Minibinder variants against an Enterococcus MarR-type protein

A phenylalanine near the start of the target's chain sits at the center of this site, and side chains from two of the binder's three helices meet it. Around it the target offers mostly oily helix surface, with a few lysines and serines at the edges and a short loop stretch further along. The target is an HTH marR-type domain-containing protein from Enterococcus; proteins of this family are typically DNA-binding transcription regulators. Nothing below was measured: the structures and the verdicts on binding are both computed predictions, with no laboratory affinities behind them.

Target sequence: MEKALGTFNMAVFAEIFSLMGNILFEEIGLEDLKLTKMEILELVVISSNEGITMSELAQQIGTSKVQISRSISGLEKAGFVVRKTNGVNRRNVNVYLEDAGKQLFVQKKKQVEDRLNAKTAQMAAEDIQQLSQSLTEAVGILRKYDILRTGNQCEKNTPFD

Starting binder, 63 residues: LEFLFGFVIVVQLATGDPELVNAAVRIYRRVRERSDDDDEEELKEEAAADFLPVLIEFERKNQ

Predicted structure:
Amino acid sequence: MEKALGTFNMAVFAEIFSLMGNILFEEIGLEDLKLTKMEILELVVISSNEGITMSELAQQIGTSKVQISRSISGLEKAGFVVRKTNGVNRRNVNVYLEDAGKQLFVQKKKQVEDRLNAKTAQMAAEDIQQLSQSLTEAVGILRKYDILRTGNQCEKNTPFD
Amino acid sequence: LEFLFGFVIVVQLATGDPELVNAAVRIYRRVRERSDDDDEEELKEEAAADFLPVLIEFERKNQ
């Protein structure tokens, strides 16, 4: 459509983005954890929001309180999280990572790094260098013209530090 | 949708930065809520555009 007439080729970017994301998803190896995608997403949210209430967690995940209660109960039985009542407001239940839950992320990080290193080690060194140069040049051009700083429908607080 | 989930996990594993992780989760949830749309190519392009600032900041932190 109008994308090809003097605009950034978003279709190419989206293709590269989805290809990389699918590779990362494969290398994470979620089946090794014996957890559902829902349970894994819950652990991610809890790790970034320790002490989150059950209601807030259900909102962030986008599921029912019943579903959150069931999945958190399973994670608690597995030793990954703990629920604590708020000392001031006993109706609120706060969720925290247990040590086993923290170690799960540490171990998975190492495993993913090792798998990615193994894959890049199979690539010819000149191909890695060429890919890296192409990406660096693309980023440099985008930064030179400040093309990406426009706030098209973005929230005020960008997700970056 | 699996590609976004992969990126959410990697942002957590690589940074542990609550702001980046929460931004990635919000994007994933928004796309998941629209997955009943029949144009997956448009969803991929919108998701890629929404995630681009997260990727740029992730690259800066990962240098």
């Amino acid at each position: 459509m109008e994308k090809a007439l003097g605009t950034f080729n978003m279709a190419v970017f989206a293709e590269i983005f989805s290809l990389m994301g699918n590779i990362l998803f494969e290398e994470i190896g979620l089946e090794d954890l014996k957890l559902t995608k829902m349970e894994i997403l819950e652990l991610v949210v809890i790790s970034s929001n320790e002490g989150i209430t059950m209601s807030e967690l259900a909102q962030q995940i986008g599921t029912s309180k019943v579903q959150i209660s069931r999945s958190i109960s399973g994670l608690e039985k597995a030793g990954f999280v703990v629920r604590k009542t708020n000392g001031v407001n006993r109706r609120n239940v706060n969720v925290y990572l247990e040590d086993a839950g923290k170690q799960l992320f540490v171990q998975k990080k190492k495993q993913v790094e090792d798998r990615l290193n193994a894959k890049t080690a199979q690539m010819a060194a000149e191909d890695i260098q060429q890919l890296s140069q192409s990406l660096t040049e693309a980023v440099g051009i985008l930064r030179k013209y400040d093309i990406l700083r426009t706030g098209n429908q973005c929230e005020k607080n960008t997700p970056f530090d | 949708l699996e590609f976004l989930f992969g990126f959410v996990i990697v942002v957590q594993l690589a940074t542990g930065d609550p702001e980046l992780v929460n931004a990635a989760v919000r994007i994933y949830r928004r796309v998941r809520e629209r997955s009943d749309d029949d144009d997956e190519e448009e969803l991929k392009e919108e998701a890629a555009a929404d995630f681009l600032p997260v990727l740029i900041e992730f690259e800066r932190k990962n240098q």

The central phenylalanine is the target's Phe17. In the starting model, the binder's Phe3, Leu4 and Phe7 reached it from helix 1, and Ala48, Phe51 and Leu55 from helix 3. Helix 2 covered Leu41, Ser48 and the loop near Ile61. Each variant below was compared with the incumbent, the best design so far.

The first variant carried Leu20 to Met and Leu55 to Gln. Computed binding went down by a wide margin, and the starting design remained the incumbent. Leu55 had rested against the target's Phe17, while Leu20, on helix 2, had no steady target contact. The variant's placement could not be predicted reliably, so its new contacts are unknown. Polar glutamine is probably a poor partner for Phe17, though the two mutations were not separated.

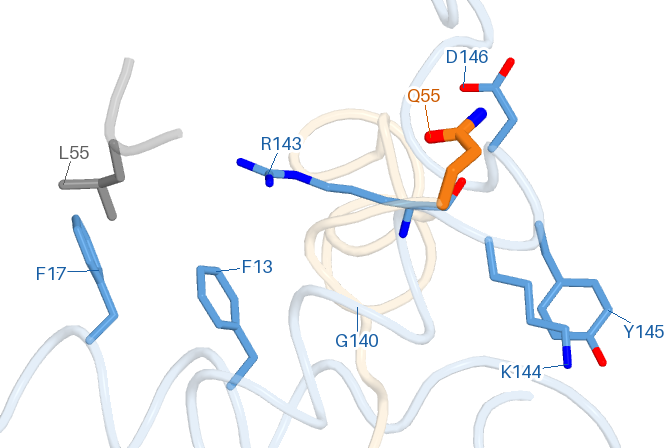
Leu55 to Gln, laid onto the earlier design's pose, with the old side chain gray, the new one orange and target residues including Phe13, Phe17 and Arg143 blue. These views use one predicted model apiece and draw its polar contacts as dashes; the text follows the consensus of the predictions, so the two can differ.

The second variant combined Phe3 to Leu with Glu57 to Met, and computed binding again went down a great deal; the incumbent stood. Phe3, on helix 1, had lain across the target's Phe17, Ser18, Gly21 and Asn22. Glu57, on helix 3, had touched nothing steadily. No trustworthy interface came out of the model. Leucine has no aromatic ring to set against Phe17, which may have contributed.

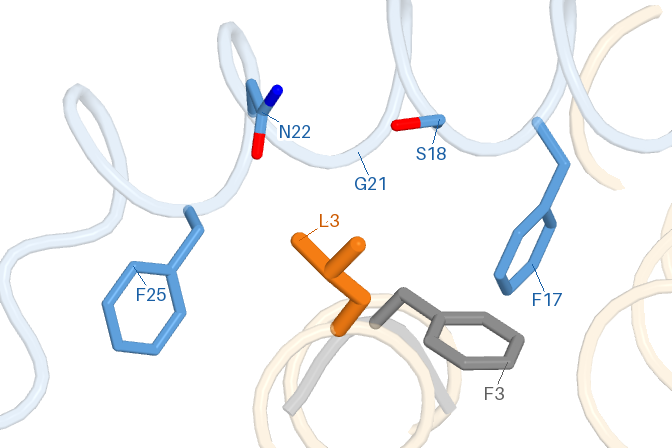
Phe3 to Leu, with the target's Phe17, Ser18, Gly21, Asn22 and Phe25.

Next came Phe3 to Trp together with Gln12 to Lys. Computed binding went up, and this variant became the incumbent. Trp3 covered the same four target residues as Phe3 had. Lys12, also on helix 1, kept its contacts with the target's Val44 and Phe105 and its hydrogen bond to Ser47, but lost the one to Ser48. The larger aromatic surface of tryptophan is a likely source of the gain, although Lys12 may share in it.

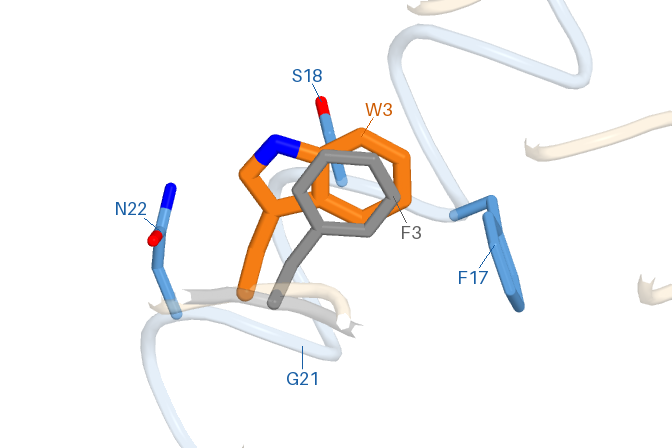
Phe3 to Trp, with the target's Phe17, Ser18, Gly21 and Asn22.

Phe5 to Thr and Ala49 to Leu followed, and computed binding went down sharply, leaving the incumbent in place. Phe5, on helix 1, had spanned the target's Phe25, Leu30, Lys37, Ile40 and Leu41; Thr5 kept only Phe25. On helix 3, Leu49 still met Met10, as Ala49 had. Ile9 picked up Leu30 and Ile40, but Val25 let go of Leu41. A small, partly polar threonine probably could not fill the space of a phenylalanine here.

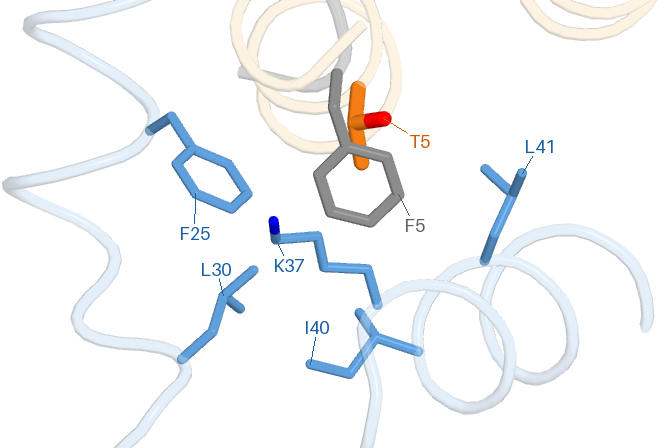
Phe5 to Thr, with the target's Phe25, Leu30, Lys37, Ile40 and Leu41.

In the next variant, Phe7 to Asn was paired with Lys44 to Glu. Computed binding went down by a large amount, so the incumbent was kept. Phe7, on helix 1, had contacted the target's Phe17, Met20, Gly21 and Leu24, whereas Asn7 only grazed Gly21. Lys44, at the start of helix 3, had touched Ala14 and Ser18 and formed a salt bridge with the target's Glu15; Glu44 held nothing steadily. Reversing the charge near Glu15 may have hurt, but the pair does not show which mutation mattered more.

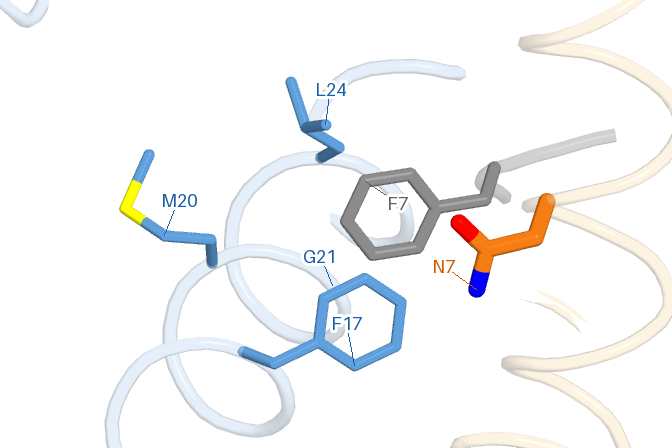
Phe7 to Asn, with the target's Phe17, Met20, Gly21 and Leu24.

Four mutations came together in the following variant: Leu13 to Gln, Glu45 to Phe, Ile56 to Phe and Arg60 to Leu. Computed binding went down heavily, and the incumbent was unchanged. Leu13, on helix 1, had met the target's Phe105 and Lys109. On helix 3, Glu45 had touched Met10, Ala11 and Ala14, Ile56 had sat among Leu142, Arg143, Ile147 and Leu148, and Arg60 had lain along Arg143. The new arrangement could not be modelled with confidence, so the loss cannot be assigned to any one change.

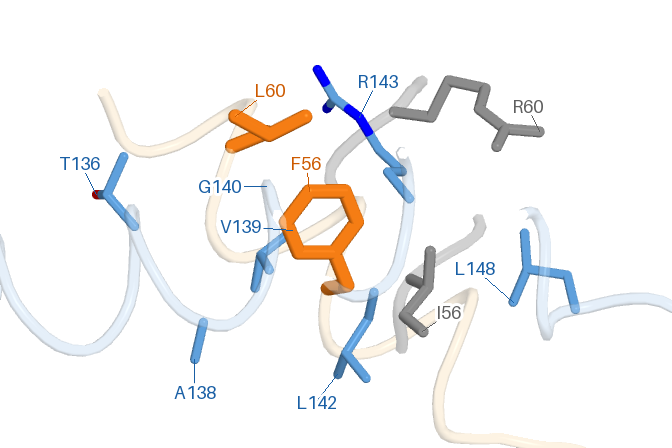
Ile56 to Phe and Arg60 to Leu, laid onto the earlier design's pose, with target residues including Val139, Leu142, Arg143 and Leu148.

Lys12 to Gln and Ile56 to Ser were made next. Computed binding went down far, and the incumbent held. Gln12 kept every contact of Lys12, including the hydrogen bond to the target's Ser47. Ser56, by contrast, lost the whole group around Leu142 and merely brushed Arg149. Trp3 and Phe7 also gave up contacts with Gly21. The contacts point toward position 56, where a short polar serine probably could not replace isoleucine's oily surface.

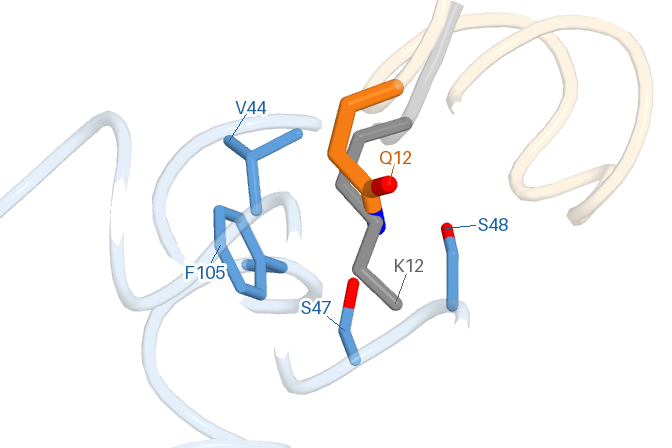
Lys12 to Gln, with the target's Val44, Ser47, Ser48 and Phe105.

Another four-part variant held Gly6 to Ile, Lys44 to Tyr, Ala49 to Phe and Glu59 to Tyr. Computed binding went down, plainly but not drastically, and the incumbent remained. Ile6, on helix 1, gained the target's Leu24, Phe25 and Leu30, and Phe49 added Phe13 and Leu148 to Met10. Against that, Tyr44 lost the contacts of Lys44, and Tyr59 traded a salt bridge with Arg143 for contacts at Ile128 and Ser132. Glu2 and Phe5 both came off Phe25, perhaps because the bulkier Ile6 crowded them.

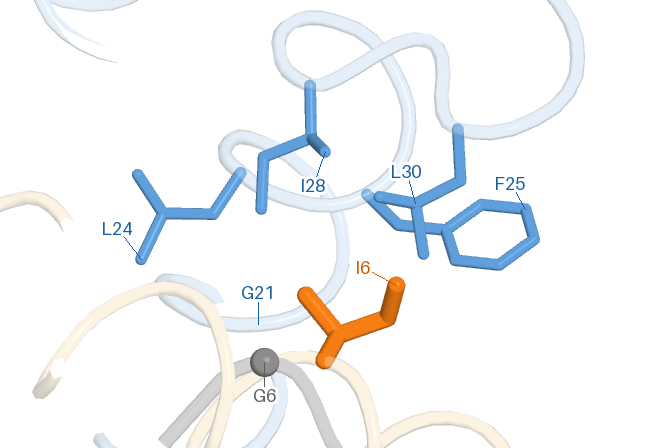
Gly6 to Ile, with the target's Gly21, Leu24, Phe25, Ile28 and Leu30.

Lys44 to Arg and Ile56 to Glu made up the next variant, and computed binding went down by a wide margin; the incumbent carried on. The binder settled differently on the target. Arg44 kept its positive charge but found no steady contact, and Glu56 just skimmed Arg149. Trp3 lost Phe17 and Ser18, and Glu2 lost Phe25. A charged glutamate is probably ill suited to the oily surroundings that Ile56 had occupied.

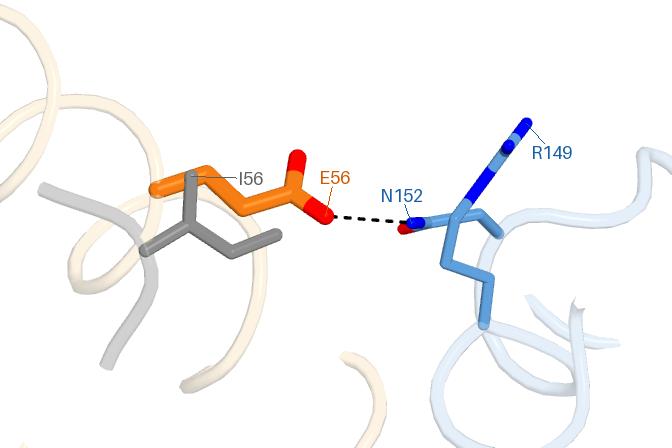
Ile56 to Glu, the old binder laid onto the new pose, with the target's Arg149 and Asn152.

With Val10 to Pro and Arg60 to Ala, computed binding went down steeply and the incumbent was retained. Val10, on helix 1, had rested on the target's Leu24, and Arg60, near the end of helix 3, on Arg143. The model gave no dependable placement for this variant. Proline tends to disrupt a helix, so the first mutation may have disturbed the helix that carries much of the interface.

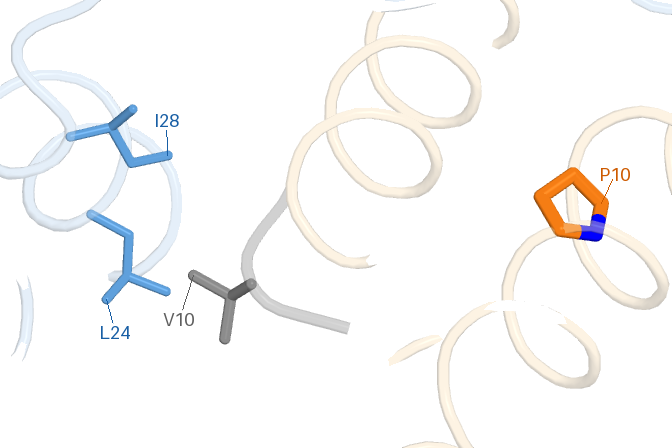
Val10 to Pro, laid onto the earlier design's pose, with the target's Leu24 and Ile28.

Glu2 to Asp was then tried with Asp39 to Ser. Computed binding went up, and the variant became the new incumbent. Asp2, at the start of helix 1, kept the contact with the target's Phe25 and also formed a salt bridge with Lys37, which Glu2 had not held in the previous incumbent. Position 39 lies in a loop and touched nothing steadily before or after. The added pairing of opposite charges is a reasonable explanation, though the effect of Ser39 was not isolated.

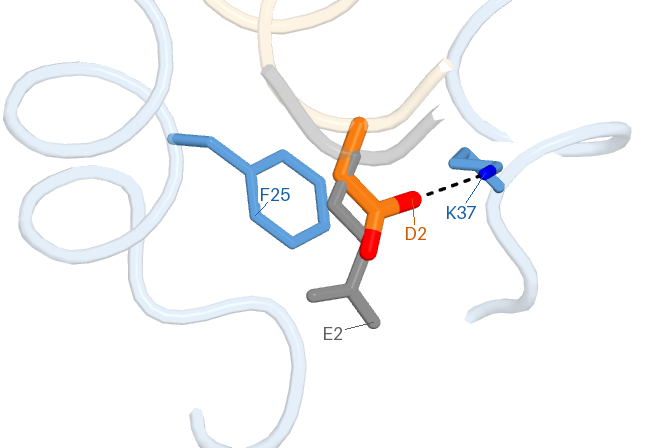
Glu2 to Asp, with the target's Phe25 and Lys37.

The next variant had Tyr28 to Ala and Val54 to Thr, and computed binding went down severely, so the incumbent stayed. Tyr28, on helix 2, had covered the target's Leu41; Ala28 reached nothing. Position 54, on helix 3, had no steady contact with either residue. Lys44 gained a hydrogen bond to Ser18, while Trp3 and Phe7 lost Gly21. Alanine is probably too small to replace the tyrosine ring beside Leu41.

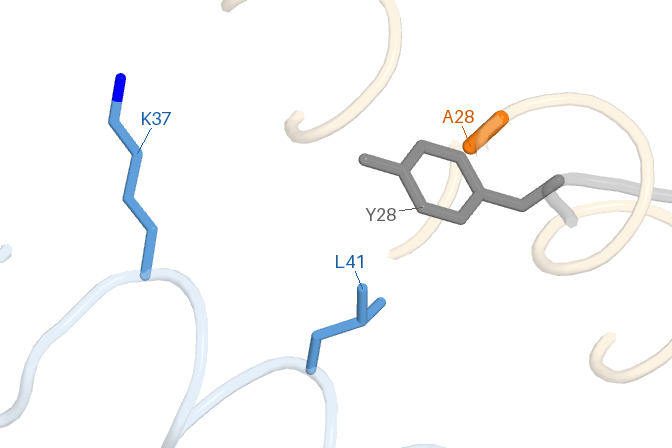
Tyr28 to Ala, with the target's Lys37 and Leu41.

Phe7 to Glu, Leu20 to Val, Arg29 to Ser and Glu46 to Tyr arrived together. Computed binding went down, by less than in the heaviest losses, and the incumbent was not replaced. Glu7 kept the target's Phe17 and Gly21 and hydrogen-bonded to the backbone of Gly21, but lost Met20 and Leu24. On helix 2, Ser29 exchanged Arg29's hydrogen bond to the backbone of Gln59 for one to that of Ile61. Positions 20 and 46 made no steady contact. A negative charge among Phe17, Met20 and Leu24 may have been unfavorable.

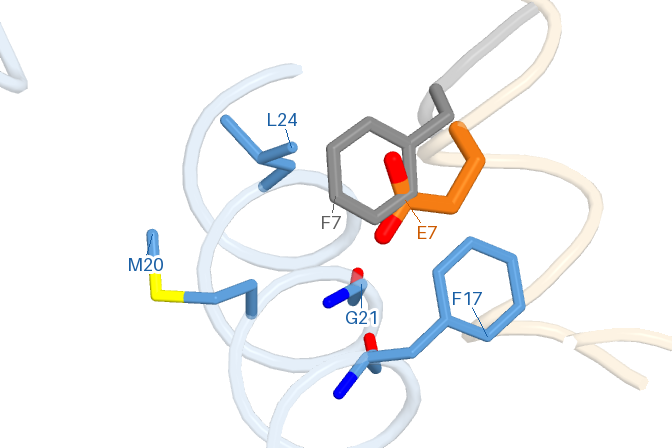
Phe7 to Glu, with the target's Phe17, Met20, Gly21 and Leu24.

Phe7 to Asn returned in a variant with Val10 to Leu, Val21 to Thr and Ile56 to Leu. This time computed binding went up, and the variant became the incumbent. Asn7 hydrogen-bonded to the backbone of the target's Phe17 and rested on its side chain, giving up Met20, Gly21 and Leu24. Leu10 stayed on Leu24 and Thr21, on helix 2, stayed on Ser48. Leu56 touched Val139, while its own backbone hydrogen-bonded to Arg143. Some contacts were lost elsewhere, including the Lys44 salt bridge, so the contacts do not clearly explain the gain.

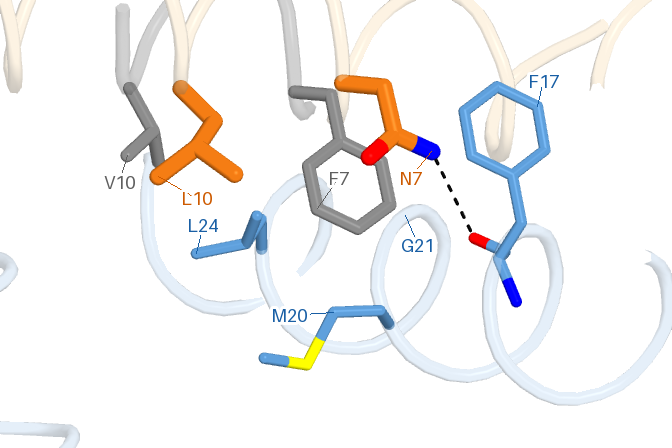
Phe7 to Asn and Val10 to Leu, with the target's Phe17, Met20, Gly21 and Leu24.

Ala14 to Val, Leu20 to Ala, Arg29 to Lys and Phe51 to Val were combined next. Computed binding went down, a plain loss, and the incumbent was kept. The mutated positions changed little in contact: Val14 still grazed the target's Lys109, Lys29 held on to Gln59, Ile61 and Gly62, and Val51 still met Phe17. Elsewhere, Trp3 left Gly21, Phe5 left Ile28, and the backbone of Leu56 lost its hydrogen bond to Arg143. Valine offers less surface to Phe17 than phenylalanine does, which may be part of the answer.

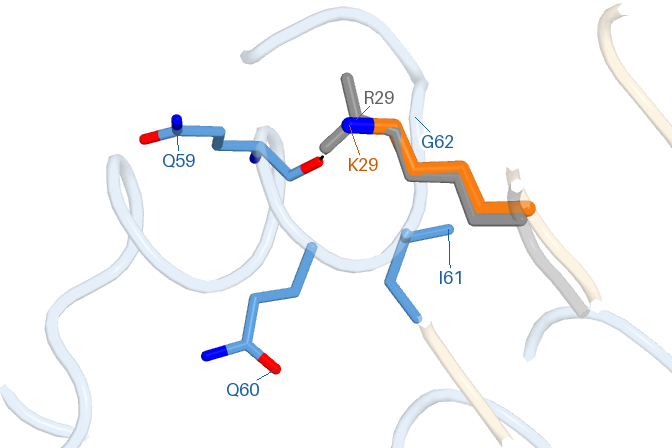
Arg29 to Lys, with the target's Gln59, Gln60, Ile61 and Gly62.

Trp3 to Glu, Asn7 to Met, Leu13 to Trp and Asp50 to His formed another variant. Computed binding went down by a large margin, and the incumbent stood. Glu3 hydrogen-bonded to the target's Ser18 but lost Phe17. Met7 reached Met20 and Gly21 without the hydrogen bond Asn7 had made. Trp13 touched Lys108, Lys109 and Val112, but the backbone hydrogen bond to Lys109 was gone. His50 gained Phe160. Replacing an aromatic ring with a charge beside Phe17 probably hurt, but three other changes came with it.

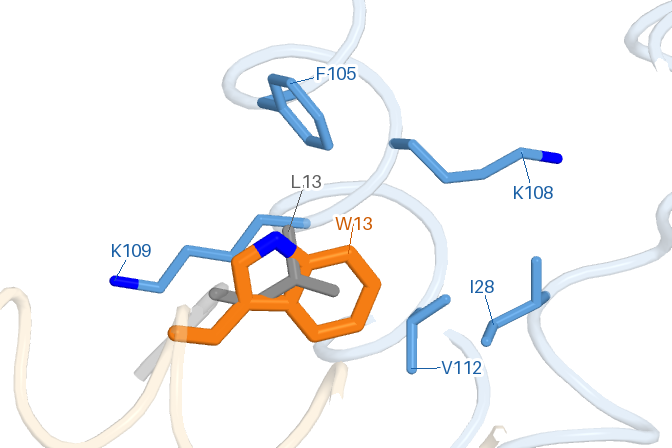
Leu13 to Trp, with the target's Ile28, Phe105, Lys108, Lys109 and Val112.

A further variant joined Val8 to Ala, Ile27 to Pro, Asp50 to Glu and Leu56 to Met. Computed binding went down greatly, and the incumbent was unchanged. Ala8 only skirted the target's Leu41 and Val44, and positions 27 and 50 touched nothing steadily. Met56 moved to Leu142 and Leu148, losing Val139 and the backbone hydrogen bond to Arg143. Arg32, on helix 2, lost its hydrogen bond to the backbone of Ile61. Proline at position 27 may have disturbed that helix, though the mutations were not separated.

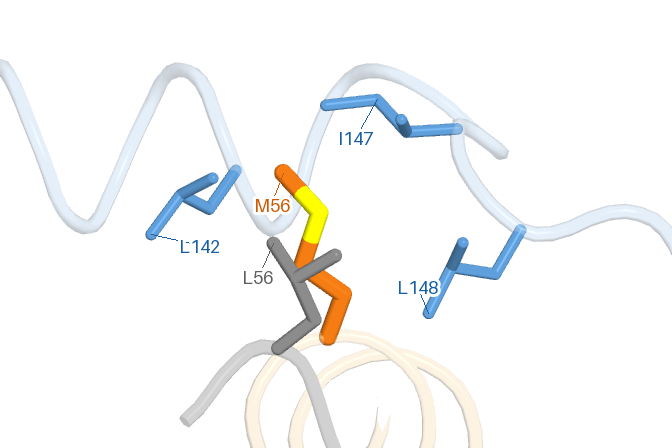
Leu56 to Met, the old binder laid onto the new pose, with the target's Leu142, Ile147 and Leu148.

The best design overall was therefore the variant with Asn7, Leu10, Thr21 and Leu56, built on the earlier Asp2, Trp3, Lys12 and Ser39. Its computed binding was far above that of the starting design, and its interface was predicted with confidence.

Final binder: LDWLFGNVILVKLATGDPELTNAAVRIYRRVRERSDDDSEEELKEEAAADFLPVLLEFERKNQ

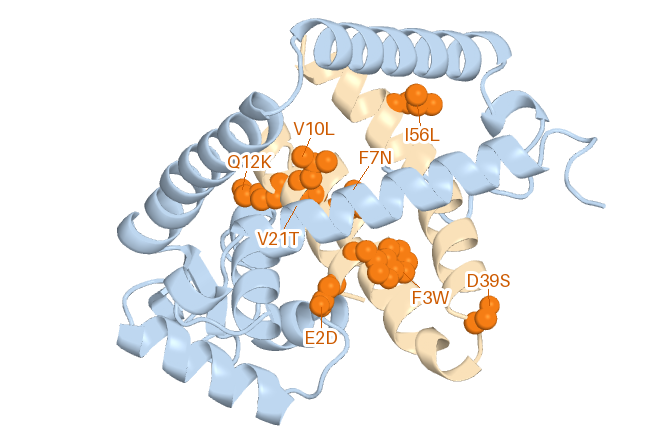
The whole final complex, target pale blue and binder pale orange, with the side chains that differ from the start shown as orange spheres.

What the predictions favor is a binder whose first helix brings broad oily side chains to the target's Phe17 and Phe25. Position 3 did best as tryptophan; leucine and glutamate there appeared only in losing variants. Phenylalanine at position 5 looks valuable for its reach from Phe25 to Leu41, and leucine suits position 13. Position 2 favors a short acid that can pair with Lys37. Position 7 depends on its company: asparagine appeared in both a losing and a winning variant, while glutamate and methionine appeared only in losing ones. Lysine at position 12 came in with a gain, but glutamine made nearly the same contacts, so its own value is unsettled.

On helix 2, the predictions favor tyrosine at position 28 against Leu41 and arginine at position 29 near the Ile61 loop, although lysine kept the same contacts there. On helix 3, they favor phenylalanine at 51 and leucine at 55 facing Phe17, and isoleucine or leucine at 56; serine, glutamate, phenylalanine and methionine at 56 all came in losing combinations. The things to avoid are charge or small polar groups in the oily center, proline within the helices, and a negative charge at position 44 near the target's Glu15. Because every variant carried at least two mutations, these remain leanings rather than settled rules.